Substitutions in a minibinder against ribosomal protein uS7

The target is small ribosomal subunit protein uS7 from Desulfovibrio desulfuricans.

Target sequence: MPRKGPVPKREVLPDPIYSSRLITKFVNRLMYDGKKGAAEKIFYSSLEHLAEKTGEEPMRAFEKALDNVKPHMEVKARRVGGATYQVPMEVRPERQVSLSIRWLINYARSRGEKGMTAKLSAELLDAFNGRGGAVKKREDTHRMADANKAFSHYRW

Starting binder, the first reference: DESERIDRHVAFLEEMLSRLSKAREKVKAGDPSAKKALEEVLAKLEEFRKILQGEKKDELVKMFINQVTKLIAHTKMLLKQVQ

Predicted starting complex, target first:
């Protein structure tokens, strides 16, 4: 029965241009209807625009934008004595990456610019500069965690 | 300001959770002072909920109200064990 229990962890391949697993993770989350080629064109065009506007190397600018979005604290529902409380928790590094990618994409999609390339490049530029919807989401997430810090040690 | 208000709310809840934890240990030990300790915590929590209910309802205030309401229910449950 050696393989019936655990499902093997999926590994993402590095991207072909920067050899980055991070880019592959981003493109996979950006992808719509399985159209990876379209998502790749959107991402790499947005990255070039970000580099042009910031004057930075593309990967350095992208990583700075992502770092500004990564949360280190969030609230999680925890069952205590039959009731569910919101409790602050540190965010694991891999989840920090997942959340930052999700928020950048989601808040880019809600922007008014025409076309996803323009939306994503604008959101990435805002995040690089410490602003925008994804950064605001991180700040709100930290504020919620801070507001519930009294429950950090609440156990039965 | 709003940040200072939130810090005061957190400090109050830290104090109430500390008192509730100590009162729960008194209930387990059969300590007769448990009832008065729980009544004091309950009164303070109910007053605090009224204060929160008078504040502008944003996401943080709603969360404080929900968490406090659950603590009130928990405190009442412990009071039943000592009545």

All structures and binding changes here are computed predictions, unconfirmed by measurement.

1. Q: Binder Leu17 rests against target Ala150, Phe151 and Tyr154, while binder His74 hydrogen-bonds to Tyr85 and Tyr154 and touches Trp156. Which direction does binding move with Leu17Phe/His74Leu? A: Sharply downward, in the prediction. No reliable pose emerges. Leucine cannot supply histidine's hydrogen bonds, and phenylalanine may crowd its neighbours, but neither substitution is isolated.

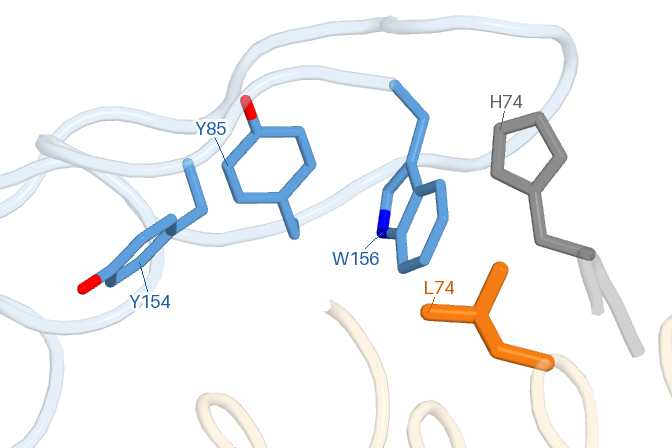
His74Leu is shown with the old side chain gray, the new one orange, and target Tyr85, Tyr154 and Trp156 blue. These views use one predicted model apiece and draw its polar contacts as dashes; a bond that most other predictions lack is treated as absent in the text.

2. Q: Binder Leu13 grazes target Ala150 and Phe151, and binder Lys70 hydrogen-bonds to the Thr84 backbone and touches Tyr85. Any binding penalty from Leu13Met/Lys70Leu? A: Yes, a large predicted penalty. The binder shifts, with Leu70 against target Phe151 and Met13 just reaching it. Losing the backbone hydrogen bond may contribute.

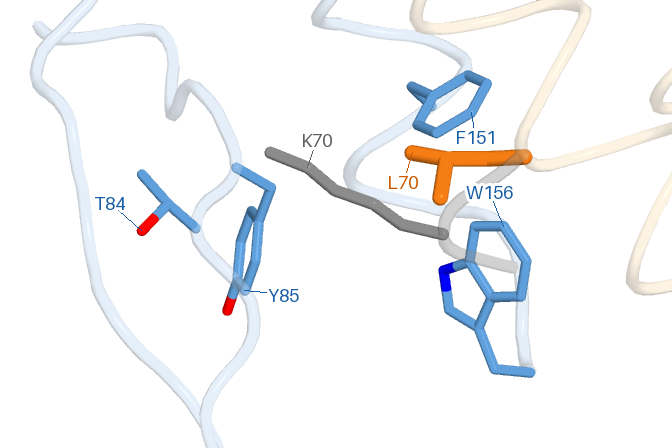
Lys70Leu is shown with target Thr84, Tyr85, Phe151 and Trp156.

3. Q: Binder Ile6 contacts target Ala147, Lys70 meets Thr84 and Tyr85, and Leu71 lies against Tyr85, Phe151 and Tyr154. Does Ile6Phe/Lys70Tyr/Leu71Tyr strengthen binding? A: No, predicted binding gets much weaker. The mutant cannot be placed with confidence; perhaps the added rings are too bulky together.

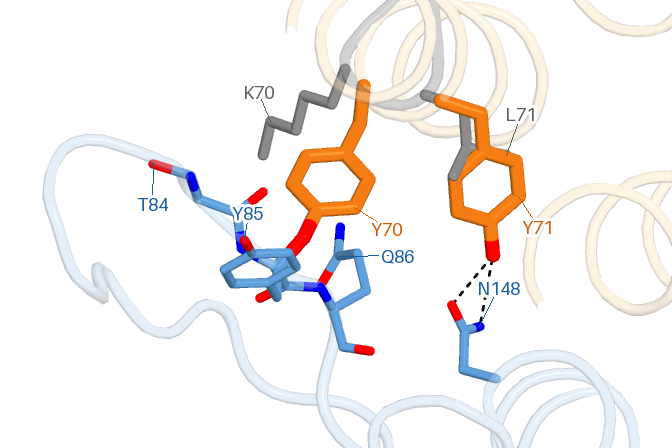
Lys70Tyr/Leu71Tyr appears near target Thr84, Tyr85, Gln86 and Asn148, with the old binder overlaid on the new pose.

4. Q: Binder Val10 touches target Ala147 and Lys149, and Leu17 touches Ala150, Phe151 and Tyr154. Which way does binding move with Val10Ile/Leu17Met? A: Downward, as modelled. Ile10 keeps target Ala147 and Met17 keeps the aromatic rings, but the binder moves and its Arg24 leaves target Trp156. Both replacements are hydrophobic, so shape may be the difficulty.

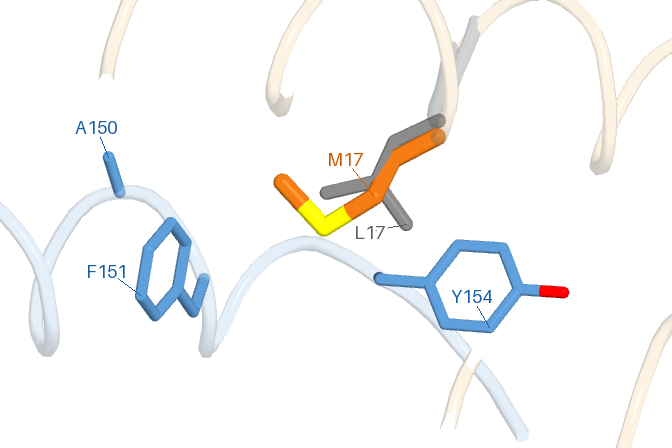
Leu17Met appears near target Ala150, Phe151 and Tyr154, with the old binder overlaid on the new pose.

5. Q: Binder Glu14 sits against target Ala150. Any binding penalty from Glu14Lys? A: Yes, a penalty is predicted. Lys14 keeps that contact and forms a salt bridge to target Asp146, but the pose shifts, separating binder Val10 from Ala147 and Lys149, and binder Leu17 from Phe151. The lost packing may outweigh the charge pairing in this setting.

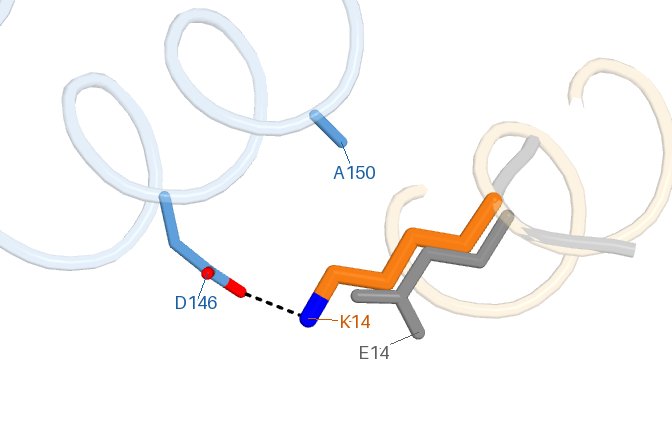
Glu14Lys appears near target Asp146 and Ala150, with the old binder overlaid on the new pose.

6. Q: Binder Gln67 hydrogen-bonds to target Asn148 and the Gln86 backbone, and lies against Tyr85 and Phe151. Does Gln67Arg strengthen binding? A: No, computed binding gets far weaker. There is no dependable pose to inspect, but a longer, positively charged side chain probably suits this partly aromatic site poorly.

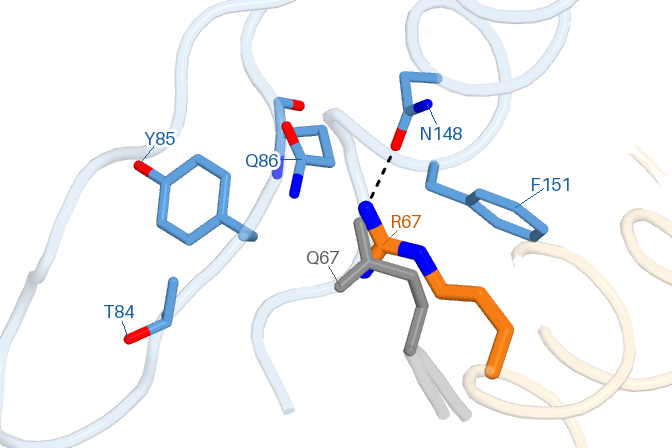
Gln67Arg is shown with target Tyr85, Gln86, Asn148 and Phe151.

7. Q: Binder Phe64 touches target Ala147, Gln67 links Gln86 and Asn148, and Met77 touches Trp156. Which direction does binding move with Phe64Trp/Gln67Pro/Met77His? A: Steeply downward, by prediction, and the binder's placement is uncertain. Proline may disrupt the middle of its third helix, although the other substitutions could also matter.

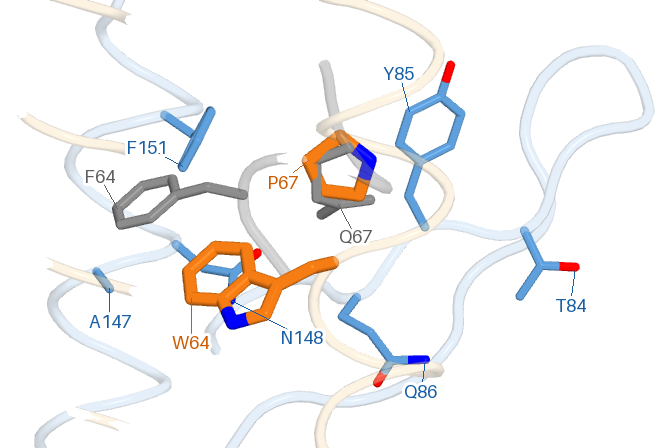
Phe64Trp/Gln67Pro is shown with target Tyr85, Gln86, Ala147, Asn148 and Phe151.

8. Q: Binder Glu59 contacts target Met144, and Phe64 contacts Ala147. Any binding penalty from Glu59Met/Phe64Leu? A: Yes, a heavy one is expected. Without a trustworthy pose, contacts cannot explain it. The starting binder remains the reference.

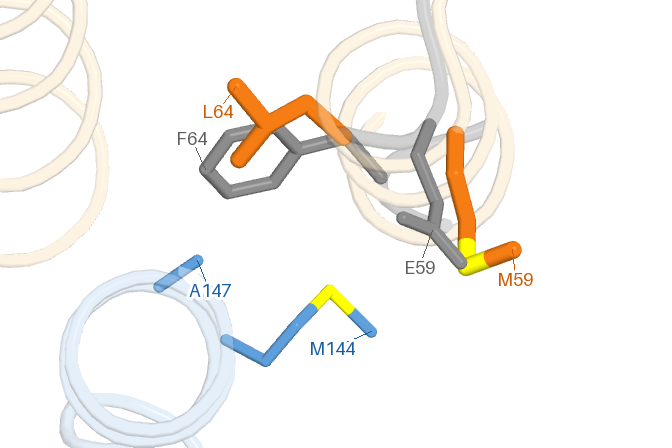
Glu59Met/Phe64Leu is shown with target Met144 and Ala147.

9. Q: Binder Ile6, Glu14 and Glu59 touch target Ala147, Ala150 and Met144, respectively. Does Ile6Ala/Glu14Lys/Glu59Pro strengthen binding? A: Yes, it strengthens predicted binding, and this mutant becomes the reference. In a shifted pose, Ala6 meets target Arg143, Lys14 pairs with Asp146, and Pro59 skims Met144. Target Arg143 also gains a hydrogen bond with binder Ser3 and a salt bridge with binder Asp7. Since Glu14Lys alone is unfavorable, its companions seem to matter: alanine may allow a closer approach, and proline is often tolerated at the start of a helix.

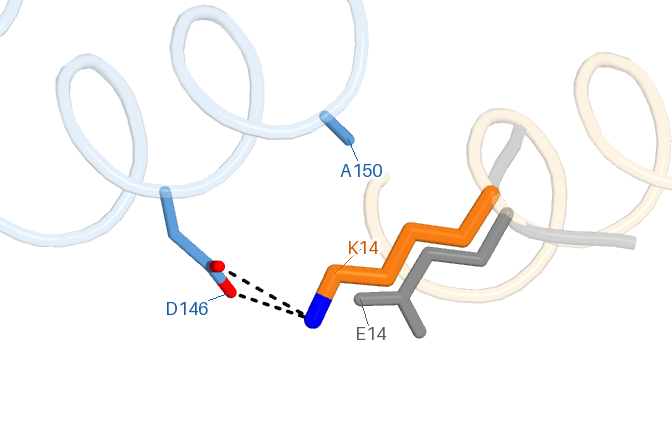
Glu14Lys appears near target Asp146 and Ala150, with the old binder overlaid on the new pose.

10. Q: Binder Met63 rests on target Met144, while His74 hydrogen-bonds to Tyr154 and touches Trp156. Which way does binding move with Met63His/His74Val? A: Far downward, as computed. His63 adds a hydrogen bond to the target's Met144 backbone, but Val74 retains only Trp156, and binder Gln67 loses its bond to Asn148. Losing histidine's hold on Tyr154 is one plausible cause.

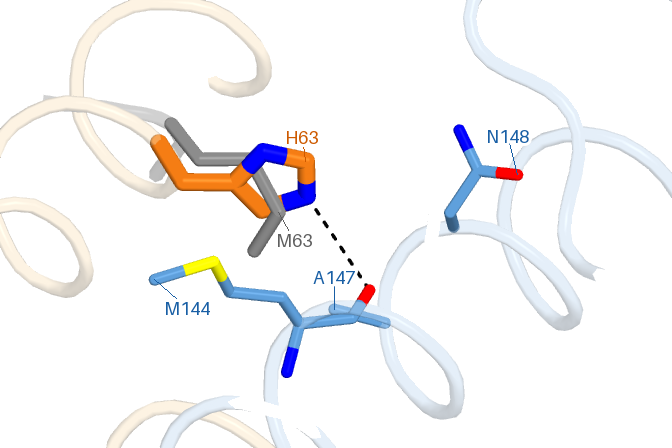
Met63His is shown with target Met144, Ala147 and Asn148.

11. Q: Binder Lys70 now lies against target Phe151. Any binding penalty from Lys70Tyr? A: Yes, a modelled penalty. Tyr70 hydrogen-bonds to target Tyr85 and touches Trp156, while binder Arg24 loses its packing against Trp156 and its bond to the Arg155 backbone. The ring's new contacts apparently fail to repay those lost at Phe151 and the target's tail.

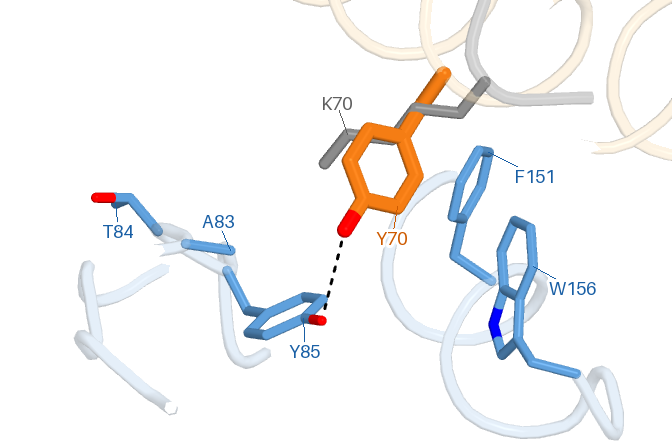
Lys70Tyr is shown with target Thr84, Tyr85, Phe151 and Trp156.

12. Q: Binder Arg24 hydrogen-bonds to the backbone of target Arg155 and Trp156. Binder Leu60 touches Asp140, Arg143 and Met144, and binder Gln67 bonds to Asn148 and touches Phe151. Does Arg24Gln/Leu60Val/Gln67Val strengthen binding? A: No, much weaker binding is predicted. Gln24 bonds to target Tyr154 and the Arg155 backbone, but Val60 no longer reaches Arg143, nor Val67 Asn148. The valines may be too short, and their branching generally suits helices poorly.

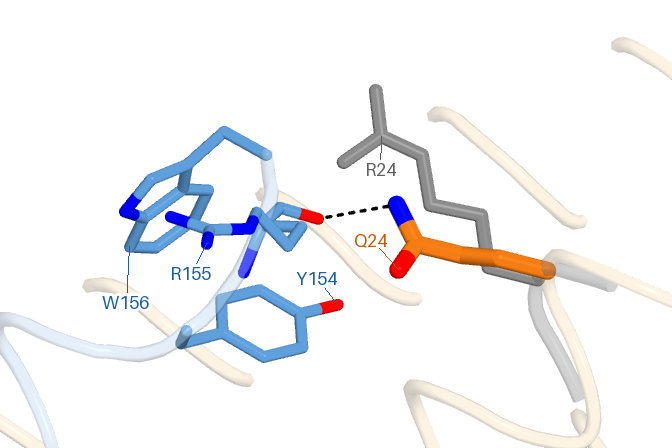
Arg24Gln is shown with target Tyr154, Arg155 and Trp156.

13. Q: Binder Ser3 hydrogen-bonds to target Arg143, Leu13 touches Ala147, and Leu60 meets Asp140, Arg143 and Met144. Which direction does binding move with Ser3Tyr/Leu13Trp/Leu60Arg? A: Strongly downward, in the prediction. No convincing pose results. All the replacements add bulk, and binder Arg60 might also repel target Arg143.

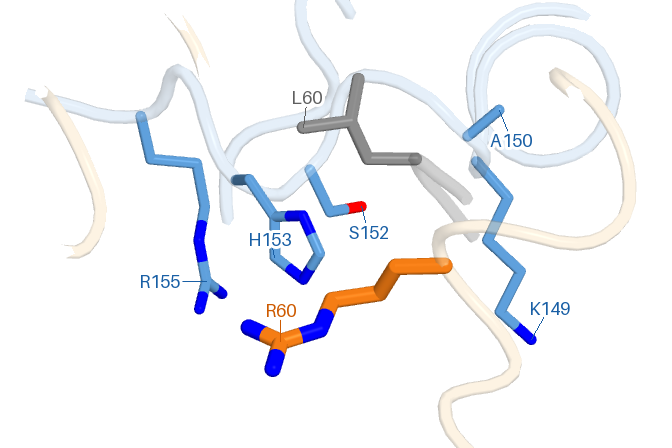
Leu60Arg appears with target Lys149, Ala150, Ser152, His153 and Arg155, the old binder overlaid on the new pose.

14. Q: Binder Gln67 hydrogen-bonds to target Asn148 and contacts Phe151. Any binding penalty from Gln67Met? A: None; it is a predicted bonus, and this mutant becomes the reference. Met67 nestles against target Ala147, Asn148 and Phe151, and the backbone of binder Ser3 gains a bond to Arg143. A flexible, unbranched hydrophobic chain seems to fill this site well enough to outweigh the lost hydrogen bond.

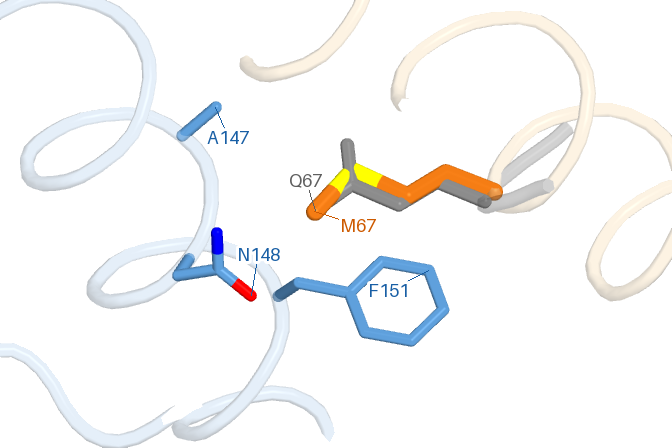
Gln67Met is shown with target Ala147, Asn148 and Phe151.

15. Q: Binder Arg24 lies against target Arg155 and Trp156 and bonds to their backbones, while Phe64 only brushes Ala147. Does Arg24Gln/Phe64Leu strengthen binding? A: Yes, slightly, by prediction, making this mutant the reference. Gln24 keeps the bond to target Arg155, and Leu64 still hardly reaches Ala147. Binder Val10, Pro59 and Leu71 gain packing against Ala147, Met144 and Tyr154, respectively, though binder Asp58 loses a salt bridge to Lys136. Modest repacking may explain the gain, which cannot be assigned to either substitution.

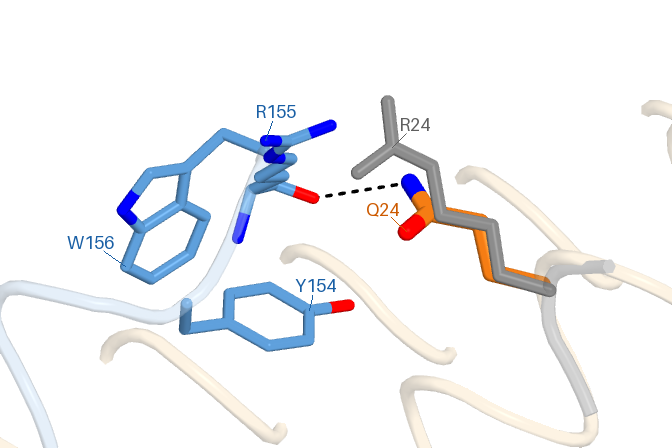
Arg24Gln is shown with target Tyr154, Arg155 and Trp156.

The best design overall carries Ile6Ala/Glu14Lys/Arg24Gln/Glu59Pro/Phe64Leu/Gln67Met. It has a confidently modelled interface and is predicted to bind far better than the starting binder.

Final sequence: DESERADRHVAFLKEMLSRLSKAQEKVKAGDPSAKKALEEVLAKLEEFRKILQGEKKDPLVKMLINMVTKLIAHTKMLLKQVQ

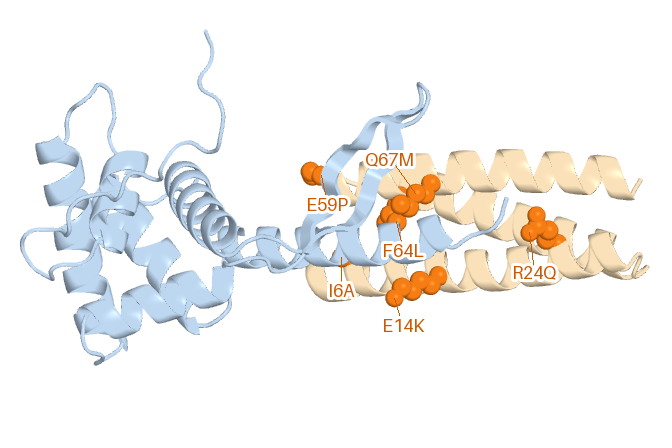
The final complex shows the target in pale blue and the binder in pale orange, with side chains that differ from the start as orange spheres.

The predictions favor a binder whose first and third helices cover the target helix around Arg143 to Phe151 and the aromatic tail beyond it. The centre calls for hydrophobic side chains of moderate size: binder Val10, Leu13, Leu17, Leu60, Met63, Met67 and Leu71. Methionine at 67 has the clearest support, as the only gain from a lone substitution.

Around that centre, the predictions favor matched polar partners: binder Ser3 and Asp7 for target Arg143, His74 for Tyr154, and a hydrogen-bond donor at 24 for the Arg155 backbone. Binder Lys14 pairs with target Asp146, but is favored only in the company of Ala6 and Pro59.

They disfavor arginine at binder position 67 and tyrosine at 70. Less certainly, because the evidence comes from combined substitutions, they also warn against mid-helix proline, valines at 60 and 67, replacing His74, and adding large rings along the first helix. A new salt bridge or hydrogen bond should always be weighed against the packing lost elsewhere.